The target is an excisionase-family DNA-binding protein, or possibly one domain of it, from an unclassified Frankia.

Target sequence: MAIPRLADAGPPPVLHSPEGGARQLGISRAQMFKLLATGEVASVKIGRLRRIPHGSLVAYVERLQTEQGAA

Its site combines a helical face around Phe33 and Ala37 with a positively charged stretch of strand and loop bearing Lys45, Arg48 and Arg50. The binder is a nanobody, numbered sequentially rather than by an antibody scheme.

Starting sequence: EVQLVESGGGLVRAGGSLRLSCAASLRSPTLEIEFMGWFRQDPGKEREFVAAILWSDGITSYPDSVKGRFTISKDNARNAVYLQMNNLKPEDTAVYYCAVDALYSPGGQQWDYWGQGTQVTVSS

Every structure and binding effect here is computed rather than measured. Each variant is built from and compared with the baseline, the best design so far.

Problem: Binder Glu34 in CDR1 forms a salt bridge with target Arg50, while binder Tyr104 in CDR3 rests against target Gly47 and Arg48. What do E34D and Y104H do together?

Solution: Predicted binding is stronger, and this variant becomes the baseline. The shorter Asp34 keeps the salt bridge with less packing, and His104 keeps tyrosine's contacts, including a backbone hydrogen bond to Gly47. The contacts do not explain the gain.

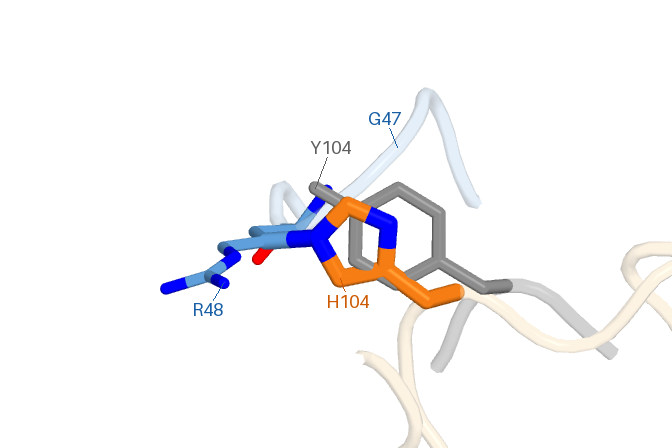
Y104H beside target Gly47 and Arg48, with the old side chain gray, the new one orange and target residues blue. Each close-up shows one of several predicted models, with close polar atoms joined by dashes; the text goes by what most predictions agree on, which may be fewer bonds.

Problem: Binder Phe35 lies against target Phe33, Leu36 and Arg50, and binder Ile59 in CDR2 against target Ala30 and Phe33. How does F35S with I59R fare?

Solution: The pair is predicted to be very damaging, and no reliable bound arrangement emerges. Replacing two hydrophobic side chains with polar ones probably strips the cover from target Phe33.

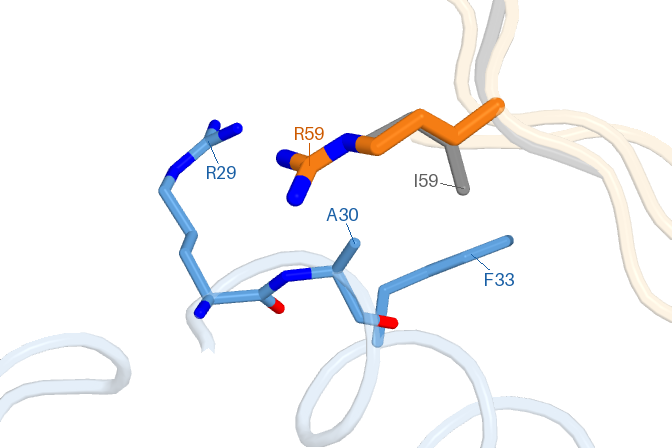
I59R, overlaid on the baseline's pose, near target Arg29, Ala30 and Phe33.

Problem: Binder Leu54 in CDR2 touches target Phe33. Binder Trp111 in CDR3 sits on target Ala37 and hydrogen-bonds to its backbone. What follows from L54F and W111L?

Solution: By the model, this variant is far less likely to bind, and its placement is uncertain. Leucine cannot supply tryptophan's side-chain hydrogen bond, a plausible cause, though either substitution could be responsible.

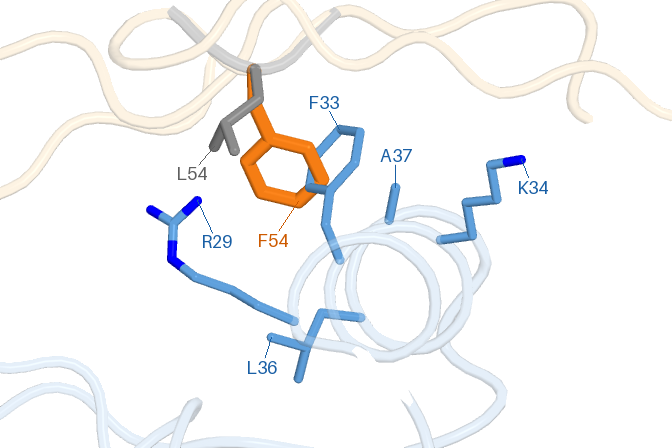
L54F, overlaid on the baseline's pose, among target Arg29, Phe33, Lys34, Leu36 and Ala37.

Problem: Binder His104 leans on target Gly47 and Arg48, bonding backbone to backbone with Gly47. Should H104N help or hurt?

Solution: It is expected to help, and joins the baseline. Asn104 retains those contacts and adds a hydrogen bond to the Arg48 backbone, suggesting that a compact amide suits this target loop.

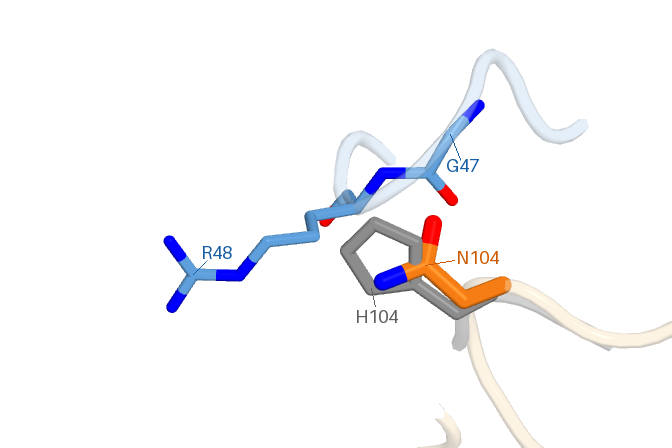
H104N beside target Gly47 and Arg48.

Problem: Binder Asn104 bonds to the backbone of target Gly47 and Arg48, and binder Asp112 in CDR3 pairs with target Lys45. What happens with N104Y and D112W?

Solution: Predicted binding is much weaker. Tyr104 gives up the Arg48 hydrogen bond and Trp112 finds no lasting contact, although binder Ser105 gains a hydrogen bond to Lys45. That is probably a poor replacement for a salt bridge, but both substitutions may contribute.

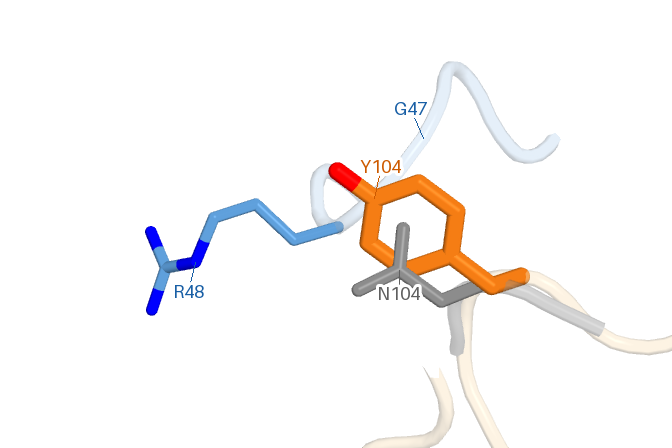
N104Y beside target Gly47 and Arg48.

Problem: Binder Phe35 now reaches target Phe33, Leu36, Ala37 and Arg50. What is the effect of F35L?

Solution: It is predicted to diminish binding. Leu35 touches only Phe33, so hydrophobicity alone seems insufficient without the ring's breadth.

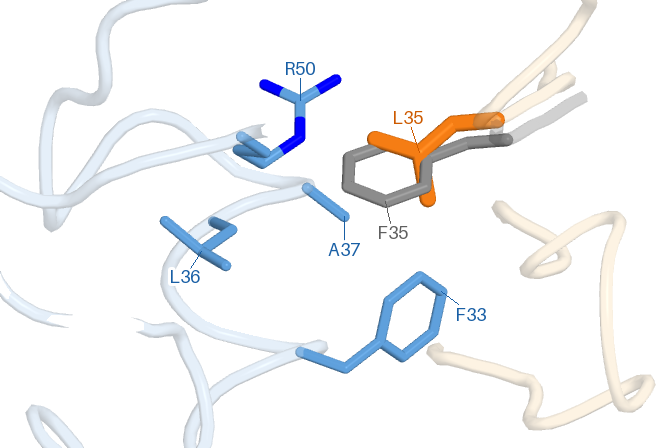
F35L among target Phe33, Leu36, Ala37 and Arg50.

Problem: In the binder's CDR3, Leu103 contacts target Lys45 and Arg48, and Gly108 grazes that lysine. How do L103F and G108S fare?

Solution: Together they are expected to hurt. Phe103 adds target Leu49 to its contacts and Ser108 makes no stable contact, while binder Asn104 loses both hydrogen bonds and binder Phe35 leaves target Ala37. A bulkier ring or the loss of glycine's flexibility may shift CDR3.

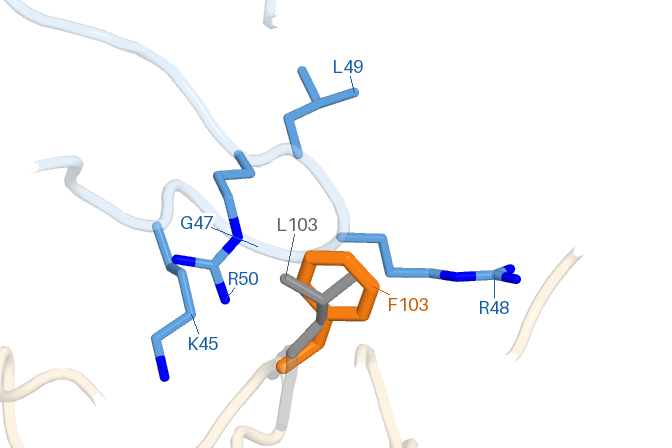
L103F among target Lys45, Gly47, Arg48, Leu49 and Arg50.

Problem: Binder Phe35 spans target Phe33, Leu36, Ala37 and Arg50, whereas binder Ser56 in CDR2 only brushes target Arg29. What about F35V with S56T?

Solution: This variant is much less likely to bind, by the model. Val35 keeps only Phe33, and Thr56 has no persistent partner. The resemblance to F35L suggests lost packing at position 35, though S56T may add to the cost.

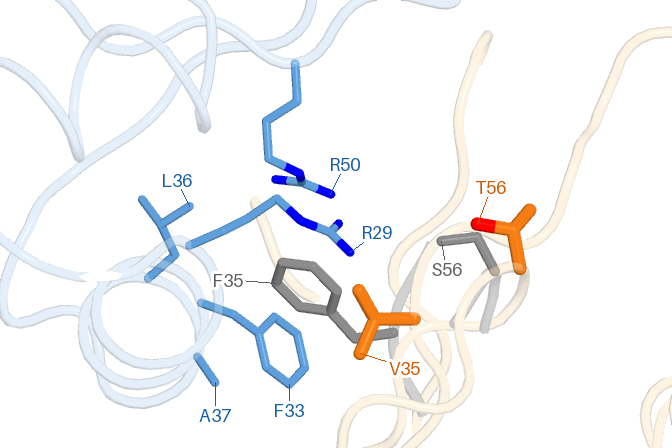
F35V and S56T with target Arg29, Phe33, Leu36, Ala37 and Arg50.

Problem: Binder Ala52 in CDR2 sits against target Phe33. What does A52Y do?

Solution: The substitution is predicted to be highly damaging. Tyr52 reaches target Phe33, Lys34 and Ala37 and bonds to the Lys34 backbone, but binder Phe49 loses Ala37 and binder Ser61 loses Phe33. The large ring probably wedges its neighbors away from the helix.

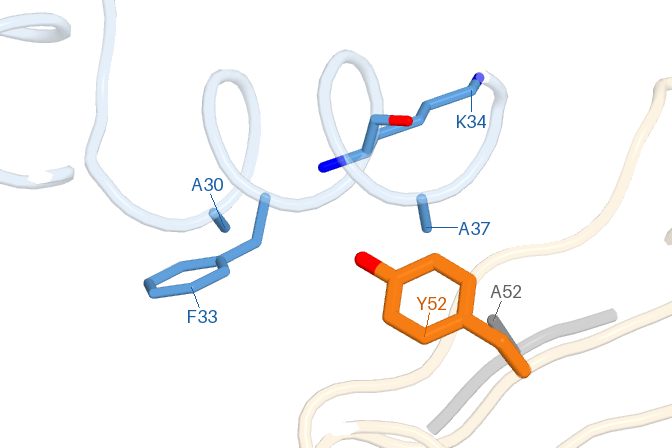
A52Y near target Ala30, Phe33, Lys34 and Ala37.

Problem: Binder Leu54 contacts only target Phe33, and binder Ser105 in CDR3 skims target Lys45. What comes of L54W and S105V?

Solution: The pair is predicted to boost binding, and both enter the baseline. Trp54 spreads over target Pro18, Arg29 and Phe33, while Val105 makes no lasting contact. Binder Ile59 gains Arg29, and binder Phe35 loses target Ala37. The indole's wider coverage is a plausible reason, although the substitutions are not tested separately.

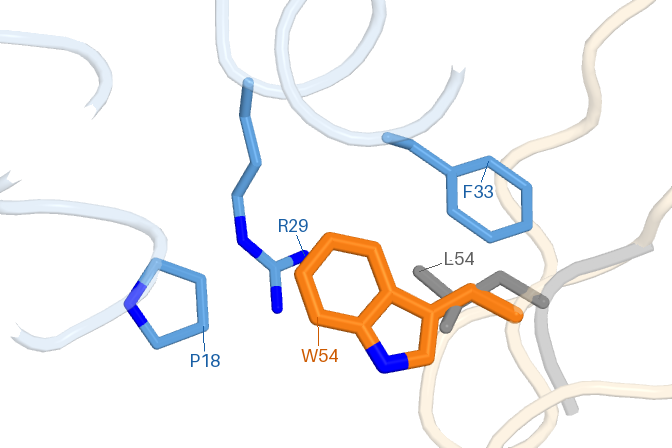
L54W with target Pro18, Arg29 and Phe33.

Problem: Binder Ser61 in CDR2 lies against target Phe33 and Lys34, and binder Gly108 lightly meets target Lys45. How does S61N with G108V compare?

Solution: Predicted binding is far weaker. Asn61 keeps only Lys34, although Val108 reaches target Val44 and binder Phe35 regains target Ala37. One or both positions may need a small residue.

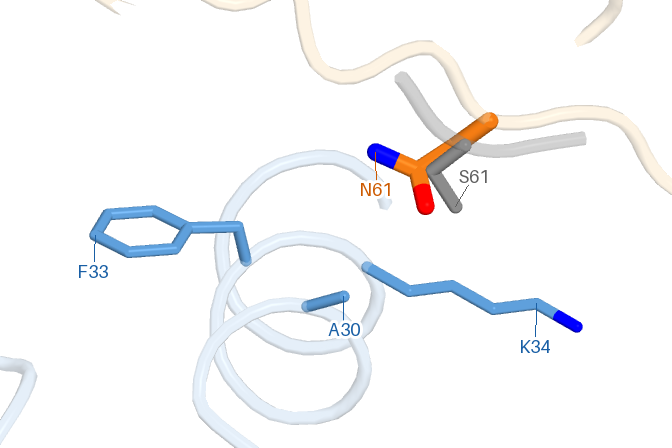
S61N near target Ala30, Phe33 and Lys34.

Problem: Binder Trp111 still covers target Ala37 and bonds to its backbone. What does W111L do alone?

Solution: It is expected to hurt severely, leaving no dependable model of the complex. The indole's surface and hydrogen bond probably anchor this part of CDR3. This substitution could by itself account for the earlier result with L54F.

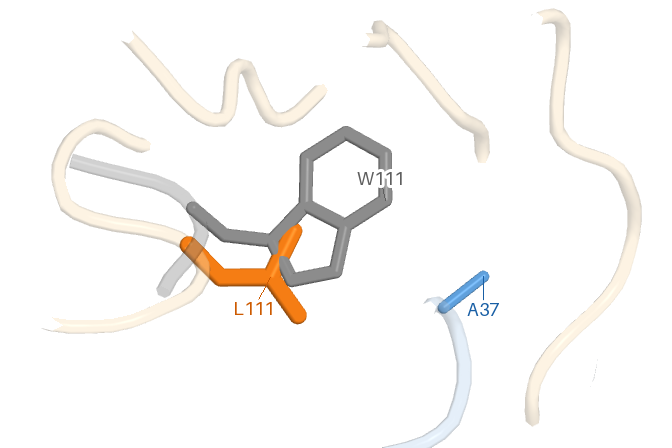
W111L beside target Ala37.

Problem: Binder Asp101 in CDR3 forms salt bridges with target Lys45 and Arg50. What follows from D101S?

Solution: Predicted binding is weaker. Ser101 hydrogen-bonds to Arg50 but offers no charge, the likely cost. Elsewhere, binder Trp54 loses target Pro18 and Arg29, and binder Phe35 trades target Leu36 for Ala37.

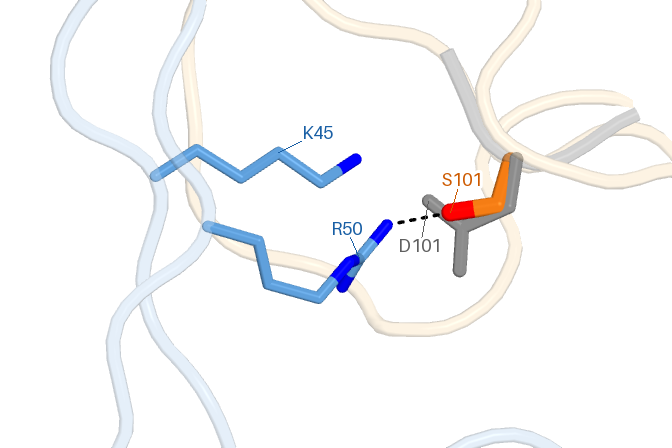
D101S with target Lys45 and Arg50.

Problem: Target Lys45 meets binder Ala102 through a backbone hydrogen bond and binder Asp112 through a salt bridge. What happens with A102R and D112T?

Solution: They are predicted to diminish binding sharply, and the nanobody cannot be placed with confidence. Adding a positive charge while removing a negative one probably makes CDR3 a poor match for the lysine.

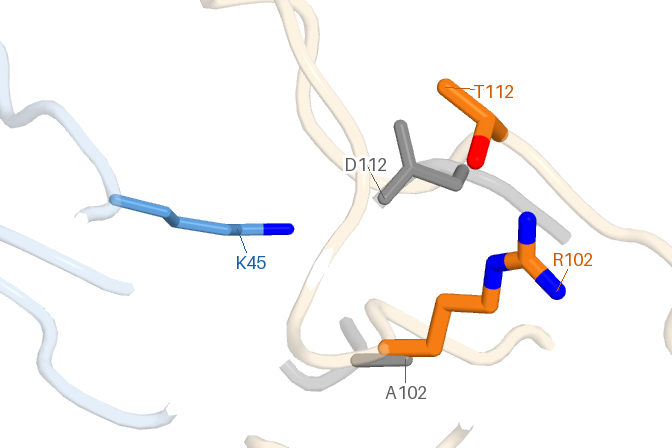
A102R and D112T around target Lys45.

Problem: Binder Asp34 pairs with target Arg50, and binder Ile59 lies across target Arg29, Ala30 and Phe33. How do D34T and I59V fare?

Solution: The model makes this variant far less likely to bind. Thr34 hardly reaches Arg50, and Val59 just grazes Ala30. Binder Phe35 and Ala52 lose Phe33, while target Ala37 exchanges binder Phe49 for Phe35. Lost charge pairing and looser packing may both contribute.

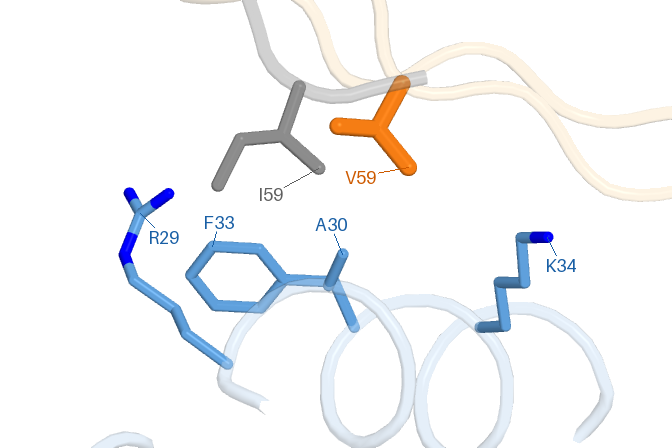
I59V near target Arg29, Ala30, Phe33 and Lys34.

Problem: Binder Ile53 in CDR2 has marginal contact with target Phe33, and binder Trp111 both touches and hydrogen-bonds to target Ala37. What do I53R and W111F do?

Solution: The combination is predicted to be very damaging. Arg53 finds no steady partner, and Phe111 touches Ala37 without the hydrogen bond. Binder Phe35 and Ala52 lose Phe33, with Phe35 also trading target Leu36 for Ala37, while binder Trp54 gains target Leu36 and Arg50. The missing bond or the new charge may unsettle the interface.

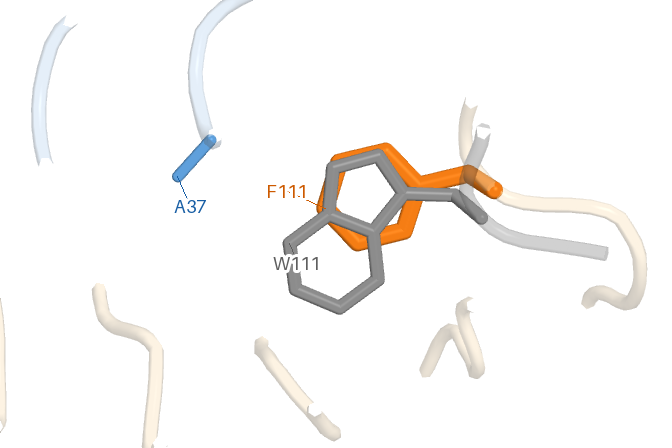
W111F beside target Ala37.

The best design overall carries E34D, L54W, Y104N and S105V, and its predicted binding is much stronger than that of the starting nanobody.

Final sequence: EVQLVESGGGLVRAGGSLRLSCAASLRSPTLEIDFMGWFRQDPGKEREFVAAIWWSDGITSYPDSVKGRFTISKDNARNAVYLQMNNLKPEDTAVYYCAVDALNVPGGQQWDYWGQGTQVTVSS

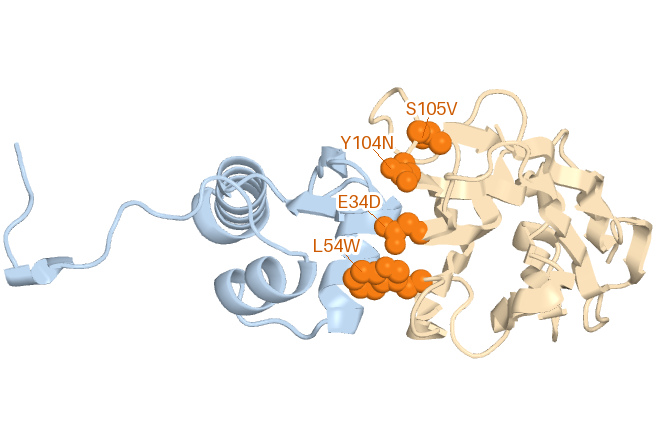
The final complex, with the target pale blue, the binder pale orange and side chains that differ from the start as orange spheres.

Against the target's helical face, the predictions favor broad aromatic side chains at binder Phe35 and Trp111, the latter also donating a hydrogen bond. Binder Trp54 and Ile59 appear to extend this hydrophobic cover, on evidence from paired substitutions.

Against the basic stretch, they favor acidic residues: binder Asp101, and probably Asp34 and Asp112, facing target Lys45 and Arg50. At binder position 104 they prefer asparagine to histidine, although its extra bond to target Arg48 is absent from the final model.

The predictions argue against shrinking binder residues 35 or 111, removing those acids, or placing a large ring at binder position 52. Added bulk at binder positions 61, 103 and 108 is also suspect, since new contacts can come at the expense of existing packing and hydrogen bonds.